The target was desulfoferrodoxin from Bacillota, with this sequence: MAEALQVSIAELLTGDVVKNENISGNMKKMSFYVCPICANVIQSVGEGAFCCCGITLPRLEEEEKDDIHMPQVEVMDGEFHVFLEHEMTKEHYISFFAYVTSNYAQFVKLYPEQNAECRFTRRGHGAVYAYCNRHGLYKVLV

The starting design was a 65-residue minibinder: SRMRKEIMEKKEKLLELLERHGMTEEAEEVRALVAFLMGFKNKQADEFLLIYLDEIRERVEKAVQ

The predicted pose of the binder on its target:
């Protein structure tokens, strides 16, 4: 009796519900999440709470620029040719490239034992991302 | 770094909890994952470890209460 939990309907309706303030989403605020356990990738237009393998994933933030992980971008006949000279082993590889504009995104998943490269159709100014499974997310503007 | 020091402190507390309750296989899984991800040089892997260690500890505490 003293241990019985009394819960009103008002308490149930007003529990710990947290609503996002994403009015309509914004492609320029695209977020990436990577599960370090299974290598899953989640992309979202707005903010949210995402889990993989039963664990809440932190949002990826871009790393500081360096000399090795900045994706190289060449303009070729209405395309971006994106590449990076980088190790591509099972233990250490570029896991994806992405190209994001205000209203458009392309994503290319990469795997070990291939070259770190892809082509994107040019759809205006935006950002190209490269994700290294060991060193994080890197961004260049295009 | 401070975050890595925090990871190690949380890991040791979780391992103590697991071993106290005879959860030896789970303790080895925690050790292996922490060692693996601390070999990464990105702050999102470190942030994931902080979250992982807290969420696993909370689940273990509920399971053994």
């Amino acid at each position: 009796m003293a241990e019985a939990l009394q819960v009103s309907i008002a308490e149930l309706l007003t529990g710990d519900v947290v609503k996002n303030e994403n009015i309509s989403g914004n492609m320029k605020k695209m977020s990436f999440y990577v599960c370090p356990i299974c290598a899953n990738v989640i992309q979202s237009v707005g903010e949210g709470a995402f889990c993989c393998c039963g664990i809440t994933l932190p949002r990826l933030e871009e790393e500081e620029k360096d000399d090795i992980h900045m994706p190289q971008v060449e303009v070729m006949d209405g395309e971006f040719h994106v590449f990076l000279e980088h190790e591509m082993t099972k233990e250490h590889y570029i896991s994806f490239f992405a190209y994001v504009t205000s209203n458009y995104a392309q994503f290319v998943k990469l795997y070990p034992e291939q070259n770190a490269e892809c082509r994107f159709t040019r759809r205006g100014h935006g950002a190209v991302y490269a994700y290294c499974n060991r060193h994080g997310l890197y961004k260049v503007l295009v | 770094s401070r975050m890595r020091k925090e990871i190690m402190e949380k890991k040791e507390k979780l391992l103590e909890l697991l071993e106290r309750h005879g959860m030896t296989e789970e303790a080895e899984e925690v050790r292996a994952l922490v060692a693996f991800l601390m070999g990464f040089k990105n702050k999102q892997a470190d942030e994931f470890l902080l979250i992982y260690l807290d969420e696993i500890r909370e689940r273990v505490e509920k399971a053994v209460q």

The site lay mostly on the target's loops. Pro36, Ile37, Ile55, Leu57 and Pro58 formed a hydrophobic patch, which the binder covered with its second and third helices. The binder loop between those helices ran along a more polar stretch of the target, around Asn133, Arg134 and His135. All structures and binding effects described here were computed rather than measured, so however plausible they seem, they remain predictions.

In each round, a script mutated the best design so far, called the template, and the variant was compared with it.

## Round 1: Q44M+I56F

In the binder's third helix, Gln44 rested against the target's Leu60 and hydrogen-bonded to the backbone of its Glu61, while Ile56 touched target Ile55. The pair of mutations was predicted to be very damaging. The model could no longer place the binder reliably. Methionine lacks glutamine's amide and phenylalanine is bulkier than isoleucine, so either could have been responsible.

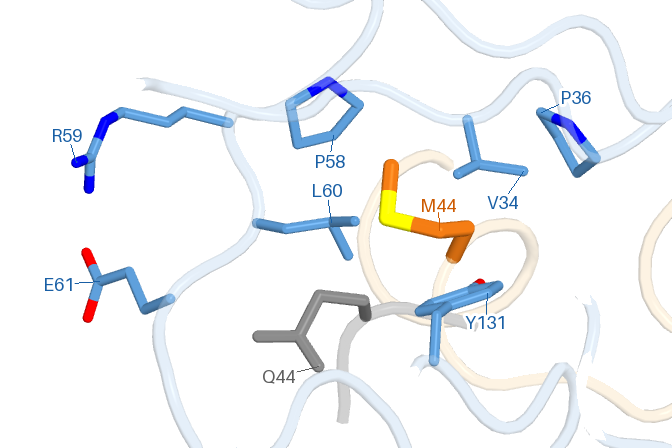
Q44M near target Leu60 and Glu61, with the old side chain in gray, the new one in orange and target residues in blue. The close-ups each come from a single predicted structure, whose polar contacts are dashed; some don't hold up in repeat predictions, and the text doesn't count them.

## Round 2: Q44S

This time Gln44, the binder's contact with target Leu60 and Glu61, was changed alone. By the model, the variant was far less likely to bind, and no dependable arrangement emerged. Serine is also polar, but it was probably too short to reach the same partners.

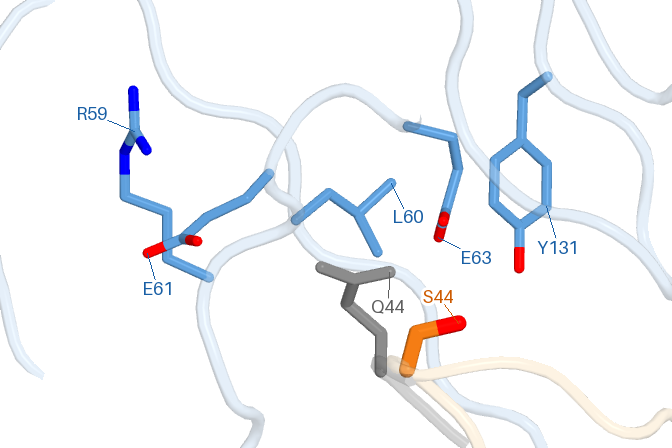
Q44S overlaid on the template's pose, beside target Leu60, Glu61 and Tyr131.

## Round 3: I51L

Binder Ile51 lay in the third helix against the target's Thr56 and Pro58. Exchanging it for its isomer leucine was predicted to weaken binding greatly, leaving the binder's position uncertain. The two residues are similarly hydrophobic but branch at different carbons, which suggests that shape mattered here.

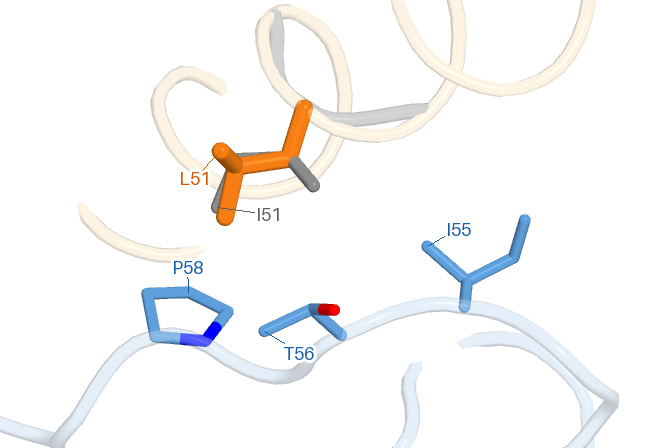
I51L overlaid on the template's pose, with target Ile55, Thr56 and Pro58.

## Round 4: G39D+F48R+E55G

The backbone of binder Gly39 hydrogen-bonded to target Arg134, Phe48 sat amid the hydrophobic patch, and Glu55 hydrogen-bonded to target Thr56. The modelled interface deteriorated severely, and no trustworthy complex remained. Putting a charged arginine on a nonpolar surface was a likely cost, although glycine at 55 also removed a bonding side chain and could have loosened the helix.

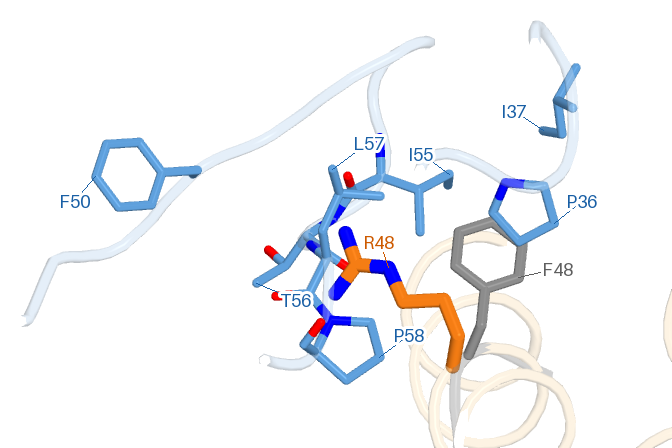
F48R overlaid on the template's pose, among target Pro36, Ile37, Ile55, Leu57 and Pro58.

## Round 5: F48W+E55V+I56V

All three positions belonged to the binder's third helix, where Phe48 covered the hydrophobic patch, Glu55 bonded to target Thr56 and Ile56 met target Ile55. The combination was predicted to be highly harmful. With no reliable structure, the cause stayed open: tryptophan may have been too large, valine could not replace glutamate's hydrogen bonds, and position 56 lost some reach.

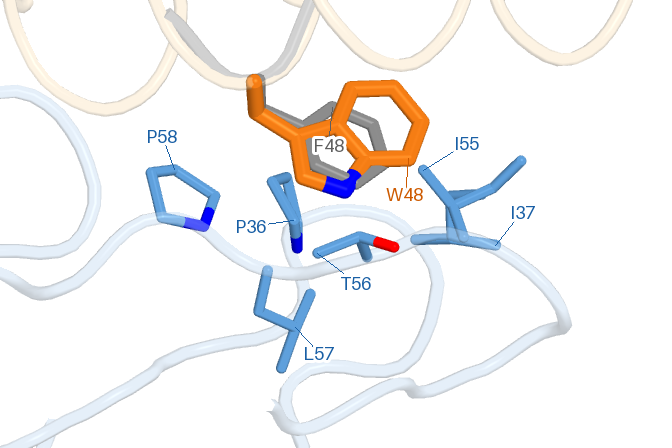
F48W overlaid on the template's pose, facing target Pro36, Ile37 and Leu57.

## Round 6: F40E

In the binder's loop, Phe40 leaned on the target's Asn133 and Arg134. Glutamate here made binding much less likely, by the model, which found no convincing placement. An acid beside an arginine might look attractive, but the ring's broad surface was apparently worth more than a possible charge pair.

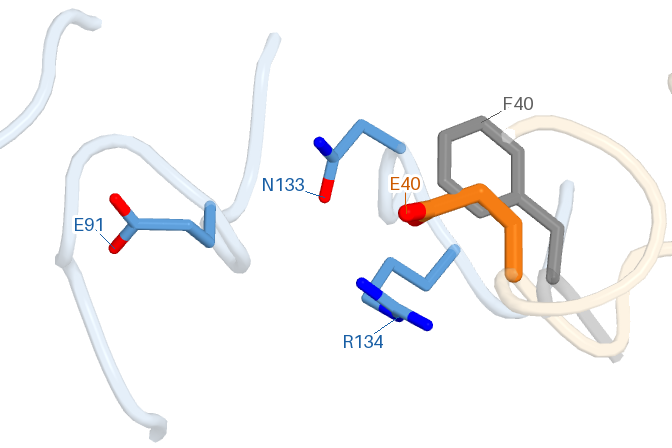
F40E overlaid on the template's pose, near target Glu91, Asn133 and Arg134.

## Round 7: F40Y+A45F

Binder Phe40 lay against target Asn133 and Arg134, whereas Ala45, in the third helix, had no steady partner. The mutations were predicted to be advantageous, and both entered the template.

Phe45 now reached target Pro36, while Tyr40 only grazed target Glu91, Asn133 and Arg134. Binder Asn42 gained a hydrogen bond to the backbone of target Asn133 but left His135, and binder Lys41 lost its backbone bond to target Arg134. Aromatic rings sit well against proline, so Phe45 may have helped, but neither mutation was tested alone.

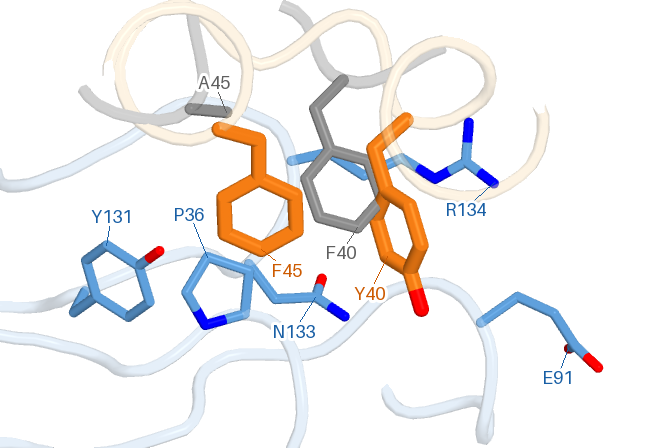
F40Y+A45F with target Pro36, Glu91, Asn133 and Arg134.

## Round 8: L33W+F45L

Leu33, in the binder's second helix, touched target Ile37, and the newly added Phe45 touched target Pro36. A large weakening of binding was predicted. Yet Trp33 contacted both of those target residues, and Leu45 still met Pro36, so the contacts did not explain the result.

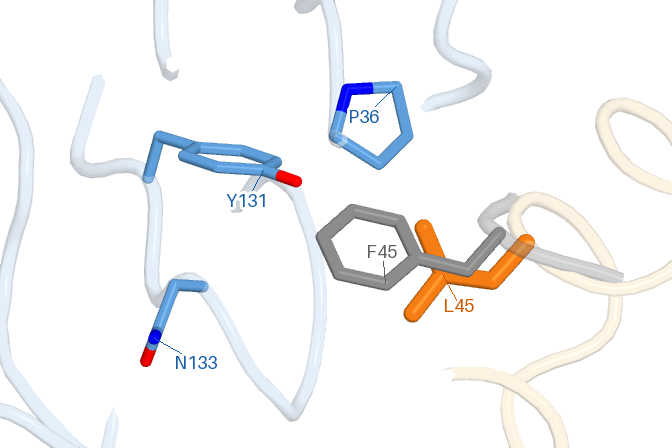
F45L beside target Pro36, Tyr131 and Asn133.

## Round 9: E25R

Glu25, in the binder's second helix, made no lasting contact with the target. Reversing its charge was predicted to be harmless but no real help, and the template kept glutamate. Arg25 found no partner either, as would be expected of a position outside the interface.

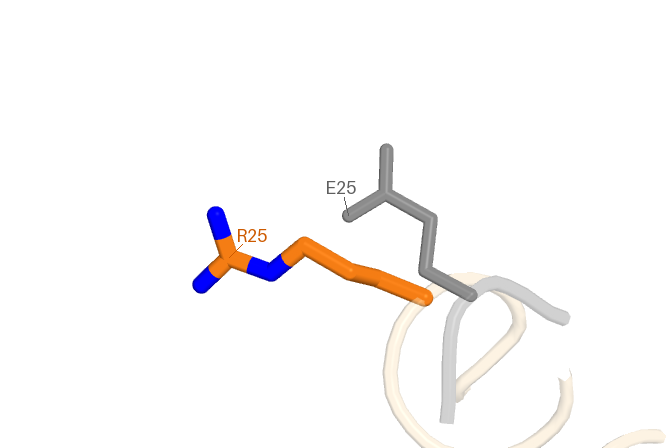
E25R, with no target residue near enough to be drawn.

## Round 10: F48Y+I51L

Binder Phe48 occupied the hydrophobic patch, and Ile51, one helical turn along, met target Thr56 and Pro58. The modelled interface deteriorated sharply, with no well-defined binding position. Tyrosine's hydroxyl might have been awkward to bury, but I51L had already been very damaging alone in round 3, so tyrosine could not be singled out.

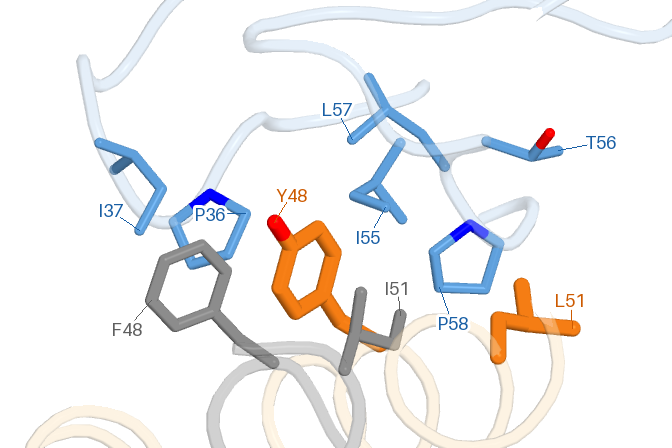
F48Y+I51L against target Pro36, Ile37 and Ile55 through Pro58.

## Round 11: F48H

Here the only change was to binder Phe48, which touched target Pro36, Ile37, Ile55, Leu57 and Pro58. Histidine was predicted to be severely damaging, and the model could not settle on a complex. Its ring is smaller and more polar, so the patch seemed to need nonpolar bulk as well as a flat shape.

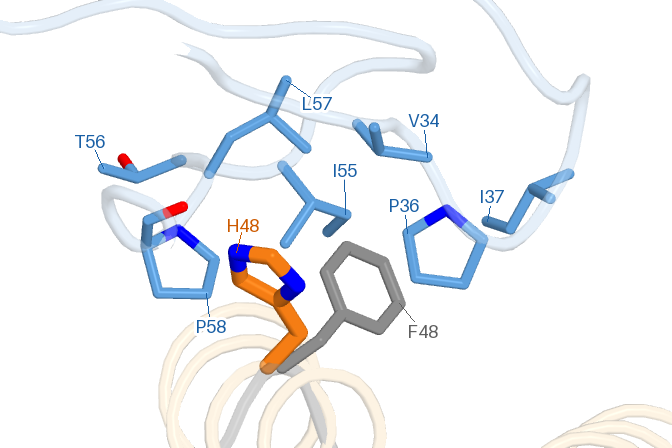
F48H overlaid on the template's pose, among target Pro36, Ile37, Leu57 and Pro58.

## Round 12: F48H+I56D

Binder Phe48 and Ile56 both rested on the hydrophobic patch, sharing target Ile55. By the model, the double mutant was far less likely to bind, and its placement was unreliable. Histidine alone had been enough for such a loss, so little could be learned about aspartate at 56.

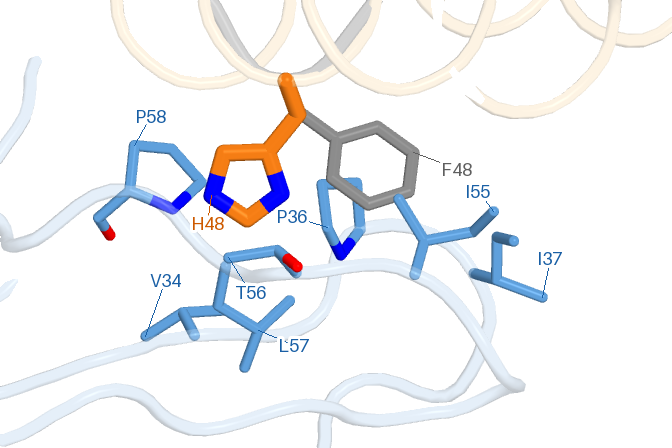
F48H from this pair, overlaid on the template's pose near target Pro36, Ile37 and Ile55.

## Round 13: K41G

In the current template, Lys41 of the binder's loop only brushed target Arg134. Removing its side chain was predicted to strengthen binding, and the mutation was carried forward. Gly41 made equally slight contact, so the contacts offered no explanation. Glycine may have let the loop turn more comfortably, or losing a positive charge near the arginine may have eased repulsion.

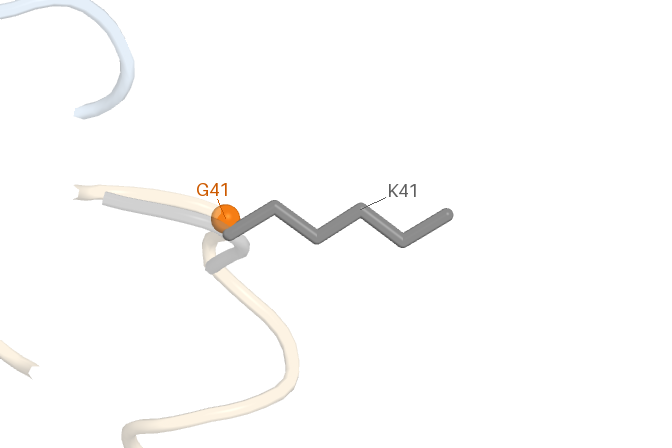
K41G, with no target residue close enough to be shown.

## Round 14: L37Y+Q44K+I56V

Binder Leu37, in the second helix, touched target Pro36. In the third, Gln44 met target Leu60 and Ile56 met target Ile55. Changing all three was predicted to be very harmful and yielded no credible complex. Added bulk at 37, a charge at 44 or a shorter side chain at 56 could each have contributed.

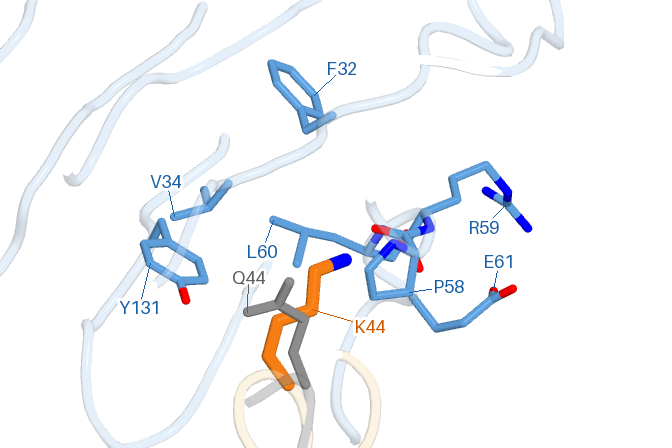
Q44K overlaid on the template's pose, near target Leu60, Glu61 and Tyr131.

## Round 15: Q44R

Binder Gln44, still resting on target Leu60, was next replaced on its own. Arginine was predicted to weaken binding greatly, even though it kept that contact, reached target Glu61 and formed a salt bridge with target Glu63. These contacts did not account for the loss. Perhaps confining a long, charged side chain and stripping away its water cost more than the bridge returned.

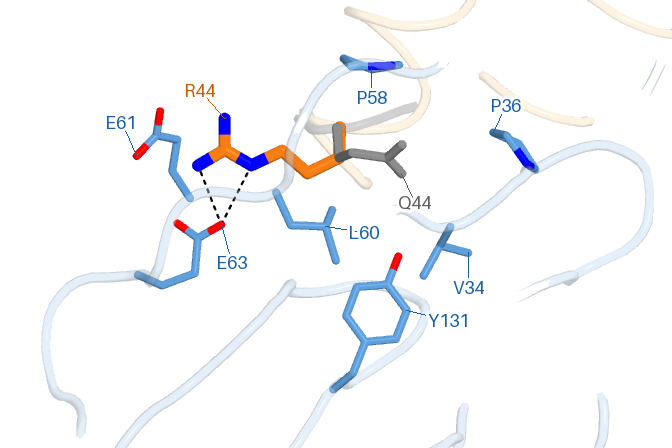
Q44R with target Leu60, Glu61 and Glu63.

## Round 16: F36E+N42S+E47R

Phe36, in the binder's second helix, had no steady target contact. Asn42, in the loop, hydrogen-bonded to the target's Tyr131 and Asn133 backbone and lay against its Arg134. Glu47, in the third helix, touched target Pro58. The modelled interface improved, and this variant became the template.

Arg47 kept the proline contact and added a salt bridge to target Glu61, while Ser42 hydrogen-bonded to target Glu63 and touched His135. Glu36 remained unengaged. Elsewhere, binder Gly41 gained a backbone-to-backbone bond with target Arg134, Gln44 both touched and hydrogen-bonded to target Tyr131, and Tyr40 lost contact with target Asn133. A better match to the site's acidic edge is a reasonable explanation, though the credit could not be divided among the mutations.

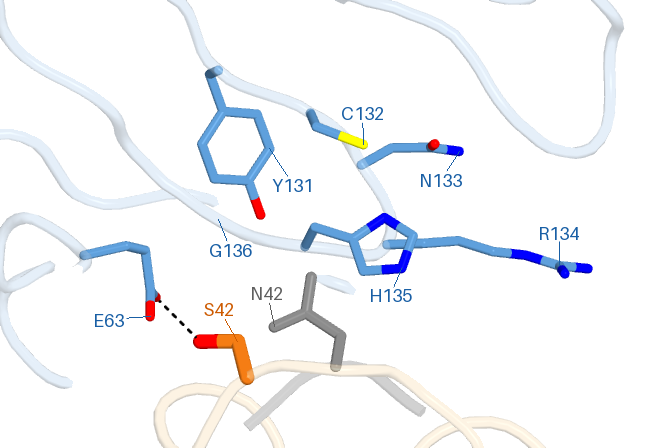
N42S among target Glu63, Tyr131, Asn133, Arg134 and His135.

## Round 17: Q44W+Y52W

Binder Gln44 now touched target Leu60 and Tyr131, hydrogen-bonding to the latter, while Tyr52 rested on target Ile55. With two tryptophans, the design was less likely to bind, by the model.

Trp52 kept its partner. Trp44 spread over target Val34, Pro36, Pro58, Arg59 and Leu60, bonding to the backbone of Pro58 and Arg59, and binder Phe45 reached target Asn133. However, Gly41 lost its bond to target Arg134, and Ser42 let go of target Glu63 and His135. The added bulk may have won contacts at the loop's expense.

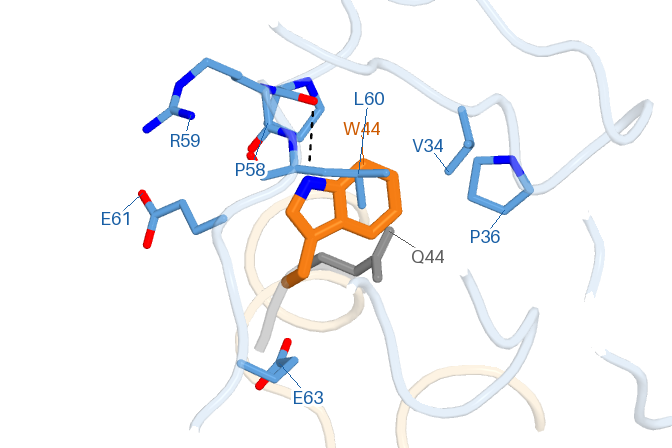
Q44W near target Val34, Pro36, Pro58, Arg59 and Leu60.

## Round 18: Y40V+I51L

Binder Tyr40 lay on target Arg134, and Ile51 spanned target Thr56 and Pro58. The pair was predicted to be highly damaging. Val40 scarcely reached the arginine, and Leu51 held only the proline. Binder Leu33 also parted from target Ile37, Ser42 left target His135, and Gly41 lost its backbone bond. These losses suggested a shift across the interface, consistent with the earlier sensitivity of both positions.

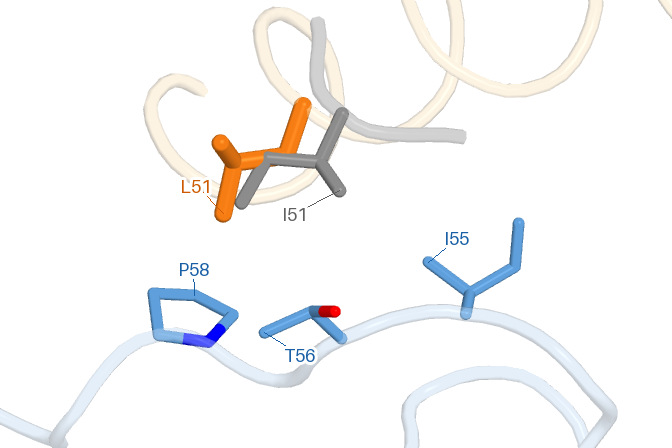
I51L beside target Ile55, Thr56 and Pro58.

## The resulting design

The best design was the template from round 16: SRMRKEIMEKKEKLLELLERHGMTEEAEEVRALVAELMGYGSKQFDRFLLIYLDEIRERVEKAVQ

It carried F36E+F40Y+K41G+N42S+A45F+E47R. By the model, it was far more likely to bind than the starting design, and its interface was predicted with confidence.

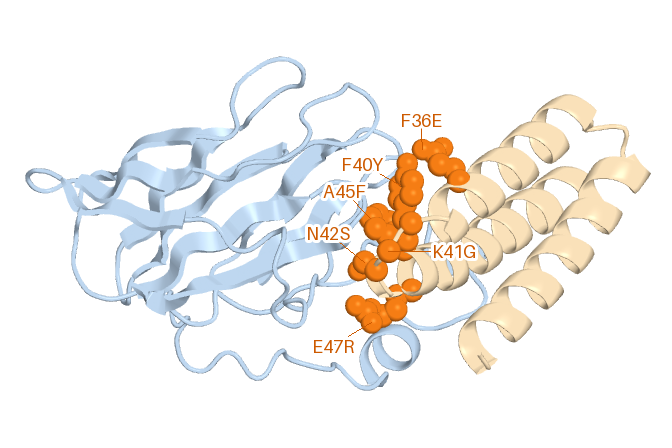
The whole final complex, with the target in pale blue, the binder in pale orange and side chains that differ from the start as orange spheres.

## What the predictions favored

On the target's hydrophobic patch, the predictions favored closely fitting nonpolar side chains, above all phenylalanine at binder position 48 and isoleucine at 51. Binder Leu33, Leu37, Phe45, Tyr52 and Ile56 surrounded this core, while Glu55 and Arg59 hydrogen-bonded to target Thr56 and Gly54, respectively. None of these supporting positions was tested alone.

On the polar side, the favored binder had an aromatic ring at 40 against target Arg134, glycine at 41, and a neutral, medium-length glutamine at 44 beside target Leu60 and Tyr131. Ser42 and Arg47, adopted together with Glu36, supplied a small hydrogen-bonding group and a positive charge for the target's Glu63 and Glu61.

The predictions argued against histidine at 48, leucine at 51, glutamate at 40, and serine or arginine at 44. Every combination that replaced Phe48 or Gln44 also fared worse, even when it added contacts. They favored keeping the core's shape intact and making changes around its edge.